Side-chain edits in a minibinder against a DUF2147 domain-containing protein

The target, a DUF2147 domain-containing protein from Hyphomicrobiales, had the sequence: MTTTLSMGAGRTGLAALAALLILGAGPASADPAGQWTTPKARVKISDCGGGLCATVIALNEPNDADGQPKVDRNNPDKAKQNRPIIGLSILTGMKPSGDQWLGRIYNPEDGRTYKAYVTEQGGALKVQGCALGGLVCKTQVWKRG

The starting design, a 70-residue minibinder, had the sequence: MEELIRELNDAIVEIAKQTSDPDEAKRRFEPAFEELADENGFPEDVREGLLREMIFILPEVLRFNKYDFL

Computed backbone of the complex, before any changes:
Amino acid sequence: MTTTLSMGAGRTGLAALAALLILGAGPASADPAGQWTTPKARVKISDCGGGLCATVIALNEPNDADGQPKVDRNNPDKAKQNRPIIGLSILTGMKPSGDQWLGRIYNPEDGRTYKAYVTEQGGALKVQGCALGGLVCKTQVWKRG
Amino acid sequence: MEELIRELNDAIVEIAKQTSDPDEAKRRFEPAFEELADENGFPEDVREGLLREMIFILPEVLRFNKYDFL
């Protein structure tokens, strides 16, 4: 008994090139990008070259007790003490790390910068600022809009 | 160790709610530190160094706790 098998010639090119069709349009608009309301301000988050930044676009109380626009008076650099709070970037250098964004948060009330951890949760941002390498932290919830 | 650090952090935060004066904060923290170290069986030969480090950071904790973010 003789058994014969014939196979048709088929050529399949390994076009592994399509493997690069990961539509990395994942954060095409950067997930935390846009306008957010904080406890005391409104900010705009945008890409600022090497990460995300949050820039103050409005304050709940825009003027000091003298009726003048609030300025960055507690900044340790005297040359910066007269710059308006509106227009400052209070979150800077925000870069992805796991399911968070890591960066820095500036507090004009004491003129100091802290580590920042930002997590998106249910359409809000959990924004945590930490001192002393994470020993003490404070958290705010920012709402979109 | 993780539990002791957490309890010491809580004690610092609680003291910072009660005073912004670093000297008063130190006076309140020292007995709380000793009680927590005793309760957690912390070795006596390292207590002085840890206490000194915790007291060194107190002024910064007080400042951080005083001022809210925007």
């Amino acid at each position: 008994m003789t058994t014969t098998l014939s196979m048709g010639a088929g050529r399949t090119g390994l076009a592994a090139l399509a493997a690069l069709l990961i539509l990395g349009a994942g954060p095409a608009s950067a997930d935390p990008a846009g306008q957010w309301t904080t406890p005391k301000a409104r900010v705009k988050i945008s890409d600022c070259g090497g990460g995300l930044c949050a820039t103050v676009i409005a304050l709940n109380e825009p003027n000091d007790a003298d009726g003048q626009p609030k300025v960055d008076r507690n900044n340790p650099d005297k040359a910066k003490q007269n710059r308006p709070i509106i227009g400052l970037s209070i979150l800077t250098g925000m870069k992805p790390s796991g399911d968070q964004w890591l960066g820095r948060i500036y507090n004009p009330e004491d003129g100091r910068t802290y580590k920042a951890y930002v997590t998106e949760q249910g359409g809000a941002l959990k924004v945590q600022g930490c001192a002393l390498g994470g020993l003490v932290c404070k958290t705010q919830v920012w709402k979109r809009g | 160790m993780e539990e002791l650090i957490r309890e010491l952090n809580d004690a610092i935060v609680e003291i910072a709610k009660q005073t912004s004066d670093p000297d008063e904060a130190k006076r309140r923290f020292e007995p709380a530190f000793e009680e927590l170290a005793d309760e957690n069986g912390f070795p006596e030969d390292v207590r002085e160094g840890l206490l000194r480090e915790m007291i060194f950071i107190l002024p910064e904790v007080l400042r951080f706790n005083k001022y809210d973010f925007l």

The site lay mostly on the target's strands. It combined nonpolar residues, including Ile105, Leu135 and Val136, with polar and charged ones such as Asn107, Arg112 and Lys138, and took in loops around Lys40, Glu109 and Leu132. The binder met it through helix 1, helix 3 and a C-terminal tail. All structures and binding outcomes described here came from computation, not from experiment. Edits were made to the binder, and each variant was compared with the baseline, the best design up to that point.

1. With Asn9Tyr + Phe69Ala, the binder was predicted to grip the target less well. Asn9, in helix 1, had hydrogen-bonded to the backbone of target Leu135, while Phe69, in the tail, had packed against target Ile105, Asn107, Tyr114, Gly129 and Lys138. The variant could not be placed reliably on the target. Removing the ring probably left a gap, although the bulky tyrosine may also have contributed.

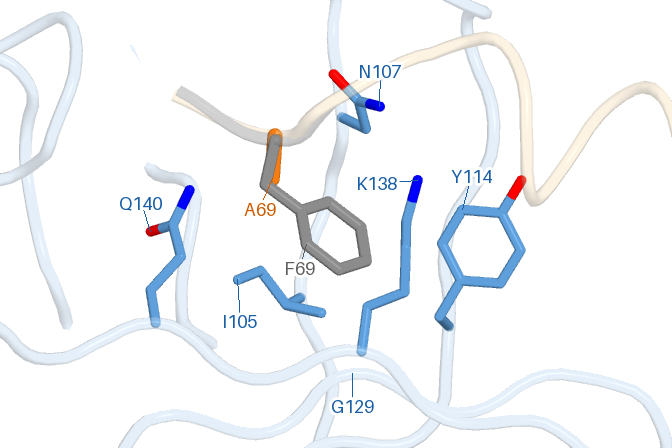
Phe69Ala beside target Ile105, Asn107, Tyr114 and Lys138, with the old side chain gray, the new one orange and target residues blue. These views use one predicted model apiece and draw its polar contacts as dashes; the text goes by what most predictions agree on, which may be fewer bonds.

2. In the Phe42Leu + Asp45Ser variant, predicted recognition of the target improved. Neither loop position 42 nor position 45 in helix 3 touched the target steadily, before or after. Elsewhere, binder Val13 came to rest on target Leu135 and Asn9 lost its hydrogen bond there, suggesting an indirect adjustment of helix 1. Both edits entered the baseline.

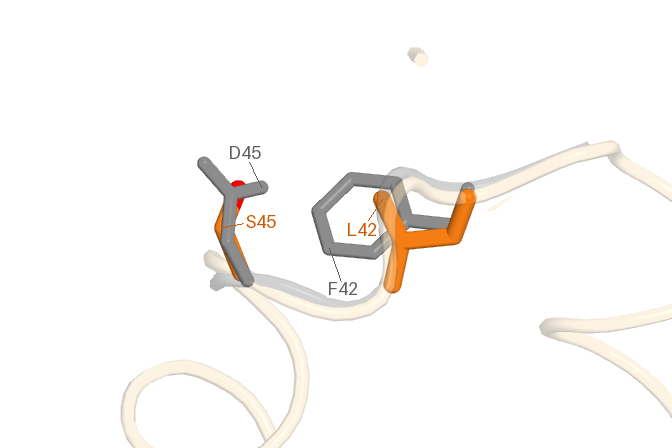
Phe42Leu + Asp45Ser, with the old binder laid onto the new pose and no target residue near enough to draw.

3. For Arg63Glu + Phe64Pro, predicted affinity fell far below the baseline. In helix 3, Arg63 had lain against target Asp110 and the like-charged Arg112. Phe64 had packed among target Tyr114, Gly129 to Ala131, and Val136 to Lys138, its backbone hydrogen-bonding to Lys138. No dependable pose remained. Proline removes the ring and tends to disrupt helices, but its effect was not separated from the charge reversal.

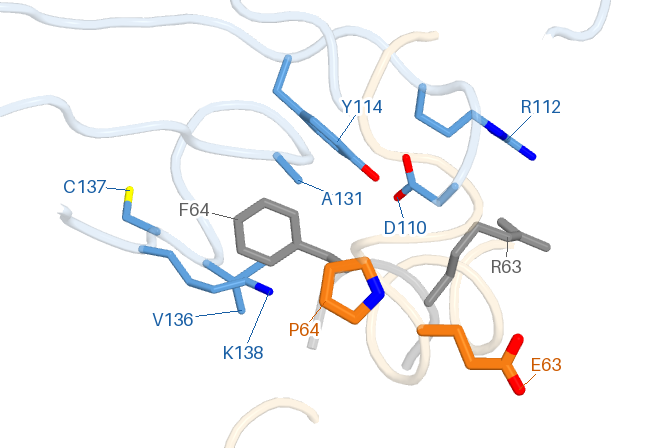
Arg63Glu + Phe64Pro laid onto the earlier design's pose, near target Asp110, Arg112, Tyr114 and Val136.

4. With Pro31Gln, the modelled grip on the target strengthened. This helix 2 position made no lasting target contact with either residue, although binder Val13 gained packing on target Val136 and Ile57 lost it on Leu132. Glutamine can donate the backbone hydrogen bond that proline cannot, so a more regular helix was a plausible explanation. The edit was carried forward.

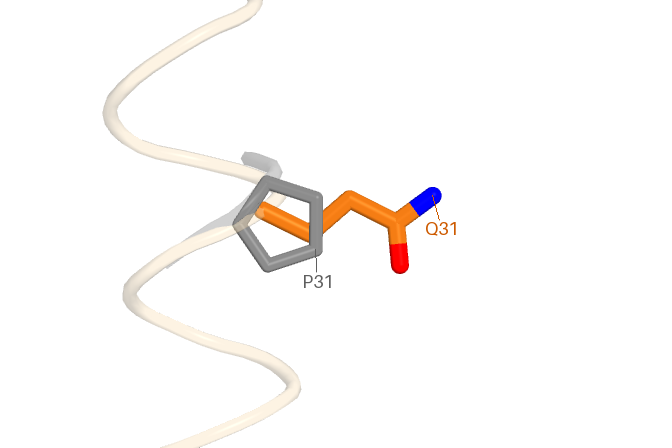
Pro31Gln, with the old binder laid onto the new pose and no target residue within drawing range.

5. In the Arg47Ala variant, recognition was predicted to be poorer than in the baseline. Position 47, in helix 3, had no steady contact with the target in either form. Binder Val13 slipped away from target Val136, but the contacts did not establish why the design suffered.

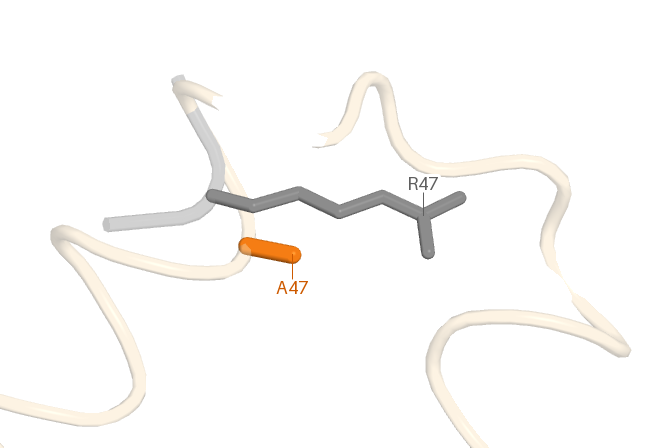
Arg47Ala, with no target residue close enough to appear.

6. For Glu7Gln + Arg28Leu, computed affinity stayed near that of the baseline. The edits removed a negative charge from helix 1 and a positive one from helix 2, both outside the interface. The charges appeared dispensable as a pair, and the baseline stood.

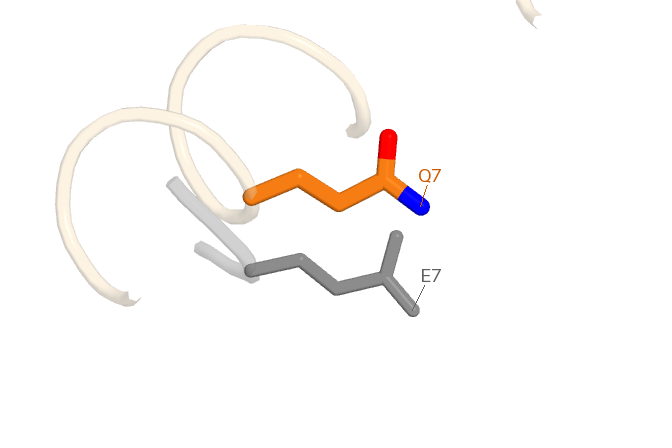
Glu7Gln, with no target residue near enough to show.

7. With Arg28Met + Pro59Arg, the binder was predicted to hold the target better. Neither position engaged the target before or after, and binder Val13 lost its packing on target Val136, so the contacts did not explain the gain. Replacing a proline within helix 3 may have steadied the segment leading to Phe64, though the helix 2 methionine could equally have mattered. Both edits joined the baseline.

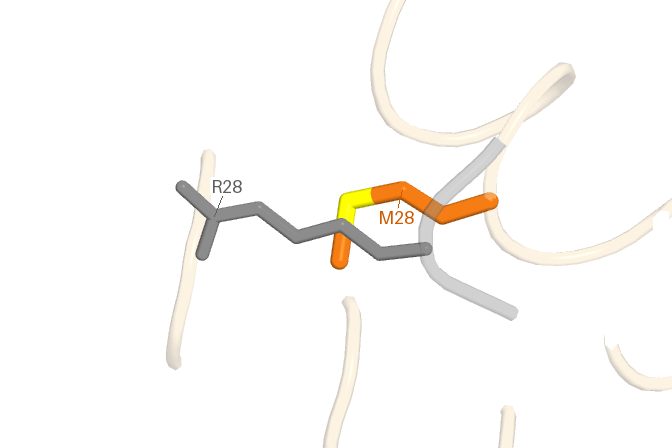
Arg28Met, with no target residue in drawing range.

8. In the Glu34Ala + Lys66Arg variant, modelled recognition roughly equalled the baseline. Position 34 in helix 2 and position 66 in helix 3 remained without stable target contacts. Arginine kept the positive charge and alanine suits a helix, consistent with so little change. Neither edit was kept.

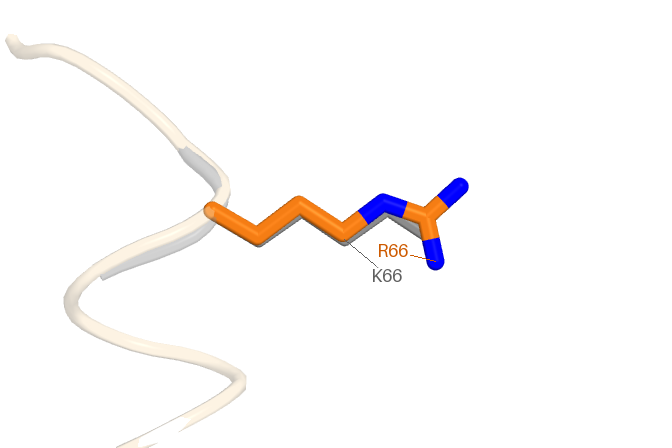
Lys66Arg, without any target residue close enough to draw.

9. For Phe64Lys + Tyr67Phe, predicted affinity dropped sharply. Tyr67, in the tail, had packed on target Glu109 and Asp110 and made backbone hydrogen bonds to Asn107 and Lys138. No trustworthy pose was obtained. Lysine at 64 would bring a charge into a largely nonpolar patch beside target Lys138, a likely penalty, though the missing hydroxyl at 67 may have added to it.

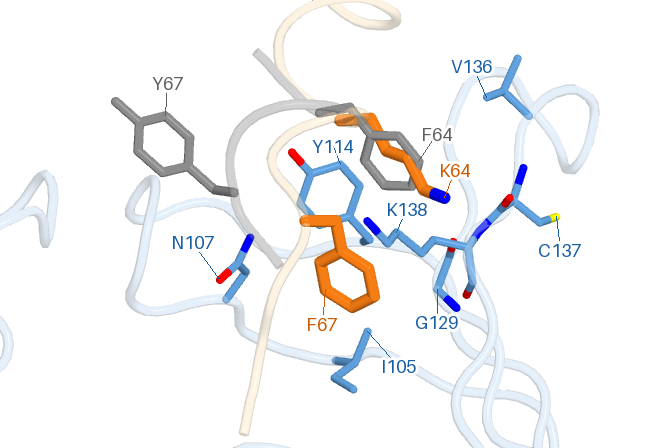
Phe64Lys + Tyr67Phe near target Asn107, Tyr114, Val136 and Lys138.

10. With Phe56Ala, the predicted grip was about the same. Neither the helix 3 phenylalanine nor its replacement touched the target consistently. A large aromatic side chain could apparently be spared where it had no target surface to cover. The baseline was unchanged.

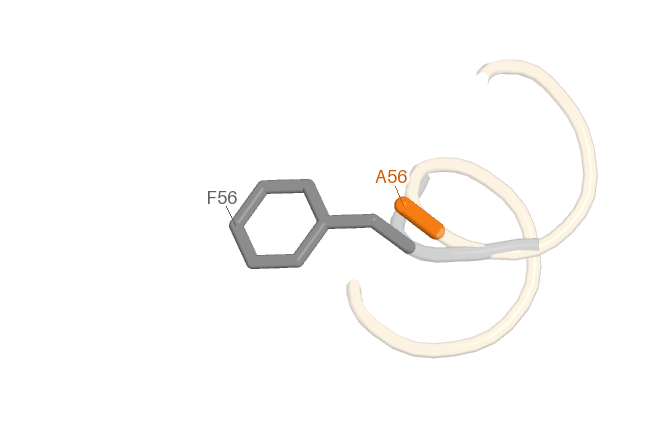
Phe56Ala, with no target residue near enough to be included.

11. In the Arg47Ala + Met54His variant, computed recognition matched the baseline closely. Both helix 3 positions stayed clear of the interface. Arg47Ala had been unfavorable alone in variant 5, so either His54 or the intervening baseline edits may have offset it; the contacts could not distinguish these possibilities. The pair was not adopted.

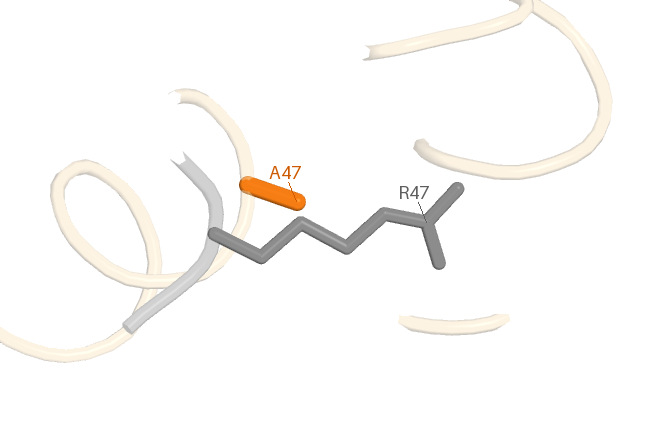
Arg47Ala, with no target residue lying within drawing distance.

12. For Val13Phe + Phe64Ala, affinity was predicted to be greatly diminished. Val13, in helix 1, had packed on target Leu135, and Phe64 had spanned the surface between target Tyr114 and Val136. The complex could no longer be modelled with confidence. Alanine would leave that surface uncovered, while phenylalanine at 13 might crowd Leu135.

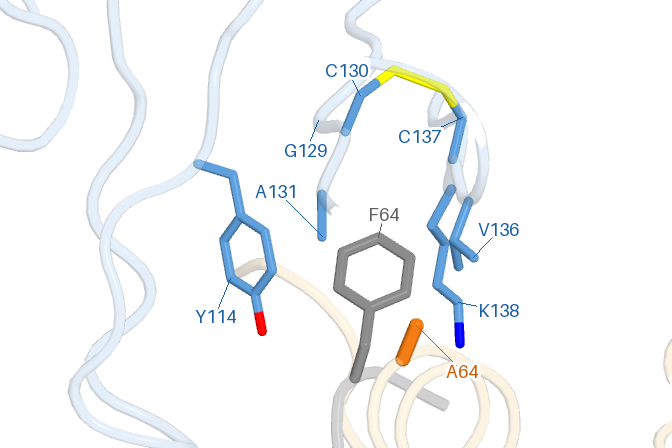
Phe64Ala beside target Tyr114, Ala131, Val136 and Lys138.

13. With Phe64Ile, the modelled grip weakened severely. The ring's broad contact with target Tyr114, Gly129 to Ala131, and Val136 to Lys138 gave way to an uncertain pose. This single edit isolated position 64 and suggested that hydrophobicity alone was insufficient. Isoleucine is shorter and branches near the backbone, so it probably could not match the reach of a flat ring.

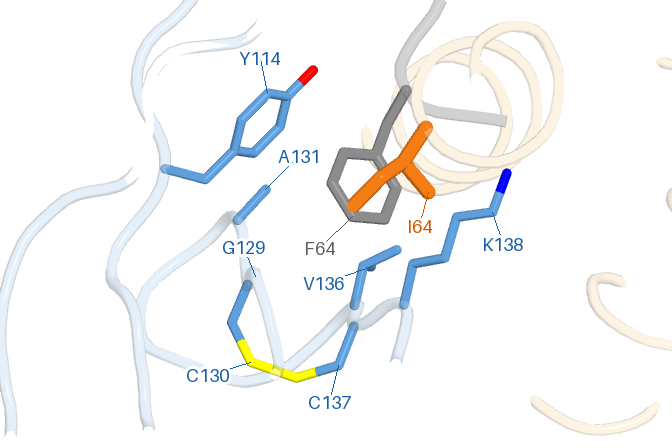
Phe64Ile beside target Tyr114, Gly129, Cys130 and Cys137.

14. In the Asp38Glu + Ile57Thr variant, predicted recognition was essentially unchanged. Position 38, in helix 2, kept its charge and stayed off the target. In helix 3, Ile57 had only grazed target Leu132 and Leu135, and threonine did likewise. So peripheral a position seemed to tolerate added polarity, but the edits were not retained.

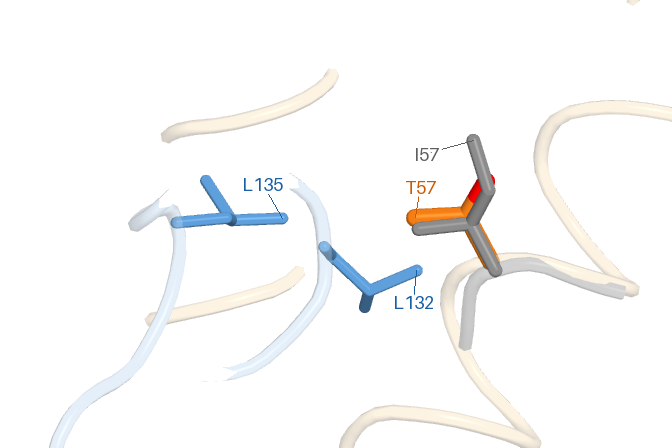
Ile57Thr near target Leu132 and Leu135.

15. For Glu60Leu + Arg63Gln, computed affinity declined relative to the baseline. In helix 3, Glu60 had formed a salt bridge with target Arg112 and packed on Leu132; leucine kept only the packing. Gln63 replaced the like-charge approach to Arg112 with a hydrogen bond and packing. That apparently favorable exchange may have been outweighed by the lost salt bridge, although neither edit was tested alone.

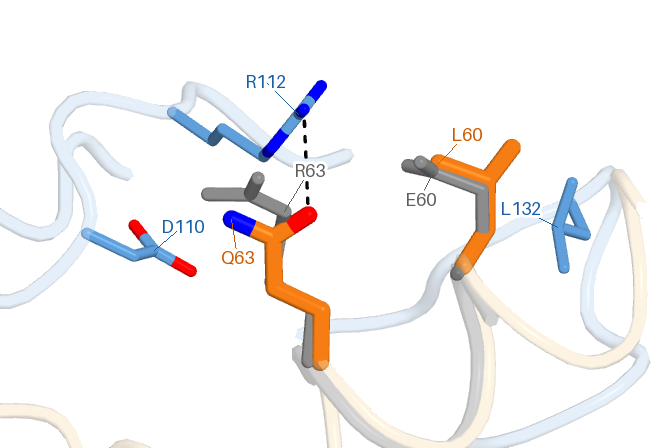
Glu60Leu + Arg63Gln near target Asp110, Arg112 and Leu132.

16. With Phe64Ile + Phe69Met, the binder was expected to grip far less well. Ile64 retained target Tyr114 and Val136 and touched Arg112 and Leu132, but lost Gly129 to Ala131 and Cys137. Met69 kept most of the former ring's partners, though not Gly129. Binder Leu70 gained a backbone hydrogen bond to target Asn107, while Tyr67 lost its own, Val61 left Val136, and Asp68 lost a salt bridge with Lys138. The aliphatic replacements seemed unable to seat the helix and tail as the rings had.

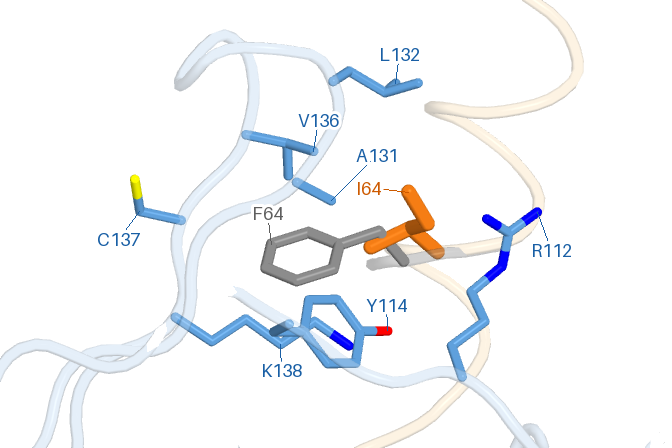
Phe64Ile near target Arg112, Tyr114, Leu132 and Val136.

17. In the Phe69Ile variant, predicted recognition was much poorer. Isoleucine reached only target Ile105 and Gly129, giving up Asn107, Tyr114, Lys138 and the backbone hydrogen bond to Gln140. Binder Asp68 switched its salt bridge from target Lys138 to Lys40, Tyr67 lost its bond to Asn107, and Leu70 lost its bond to Thr38 while meeting Trp142. Since one edit caused all this, the ring probably positioned the whole tail.

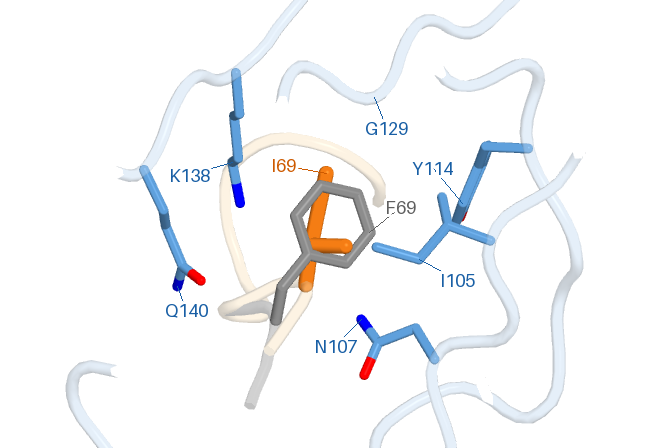
Phe69Ile among target Ile105, Asn107, Tyr114 and Gln140.

18. For Tyr67Phe + Phe69Leu, modelled affinity was lower than the baseline's. Phe67 still packed on target Glu109 and Asp110 but lost the backbone bond to Asn107. Leu69 touched Asn107 and kept the bond to Gln140, yet no longer reached Ile105, Tyr114, Gly129 or Lys138; binder Leu70 gained target Ala41. Leucine appeared to underfill the site, although the hydroxyl's contribution at 67 remained unresolved.

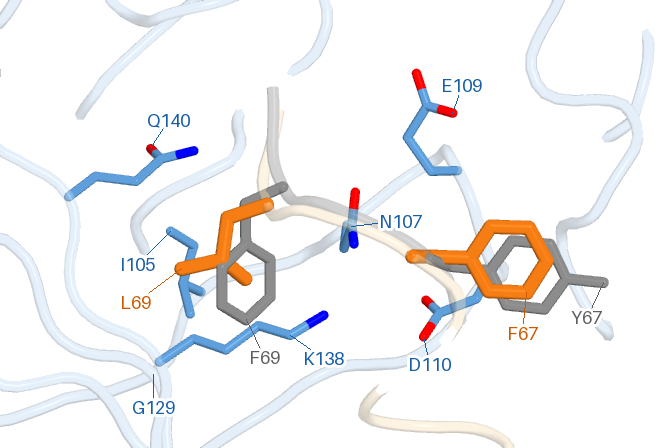
Tyr67Phe + Phe69Leu near target Ile105, Asn107, Glu109 and Gln140.

19. With Phe64Met + Asp68Glu, the predicted grip was far weaker. Met64 kept target Tyr114 and Val136 to Lys138, but lost Gly129 to Ala131 and the backbone bond to Lys138. In the tail, Glu68 paired with target Lys40, abandoning the aspartate's bonds to Asn107 and Lys138. Binder Phe56 and Glu60 picked up nonpolar contacts, but Asn9 and Val13 left target Leu135, and Tyr67 lost its bond to Lys138. The binder apparently shifted, and either edit could have been responsible.

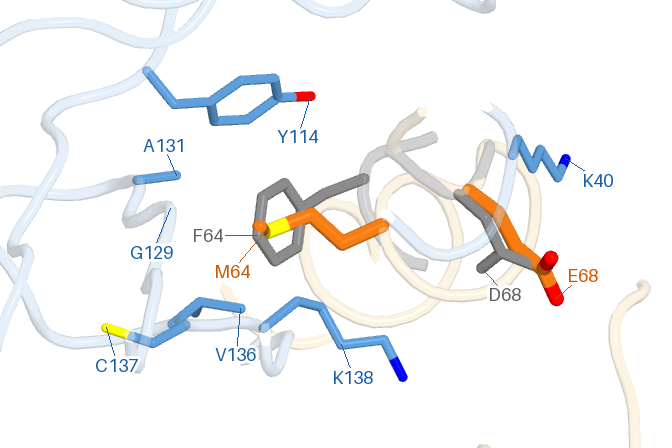
Phe64Met + Asp68Glu near target Lys40, Tyr114, Val136 and Lys138.

The best design overall was variant 7, carrying Arg28Met + Pro31Gln + Phe42Leu + Asp45Ser + Pro59Arg. Its interface was confidently modelled, and it was predicted to bind far better than the starting design.

Its sequence was: MEELIRELNDAIVEIAKQTSDPDEAKRMFEQAFEELADENGLPESVREGLLREMIFILREVLRFNKYDFL

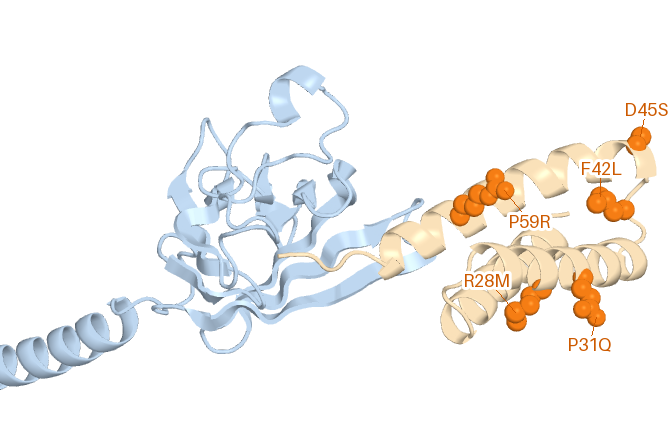
The final complex, with the target pale blue, the binder pale orange and side chains differing from the start as orange spheres.

The predictions favored an interface built on binder Phe64 and Phe69, whose rings packed around target Tyr114, Gly129 and Lys138. Every variant replacing either fared worse, and isoleucine alone was very costly at each. Backbone hydrogen bonds from Tyr67 through Leu70 fastened the tail, with Asp68 pairing with target Lys138 and the unvaried Leu70 packing on Leu59, Ile90 and Pro108. Less directly, the predictions favored keeping Tyr67, the short acid at 68, and Glu60 opposite target Arg112. Binder Asn9, Val13 and Val61 covered target Leu135 and Val136 at the edge.

All retained edits lay away from direct contact, and two removed prolines from helices, suggesting that the gains came from better support of the existing interface. The predictions therefore favored refining the scaffold while avoiding small, aliphatic or charged replacements for the two rings, and edits that pull the tail from its hydrogen-bonding partners.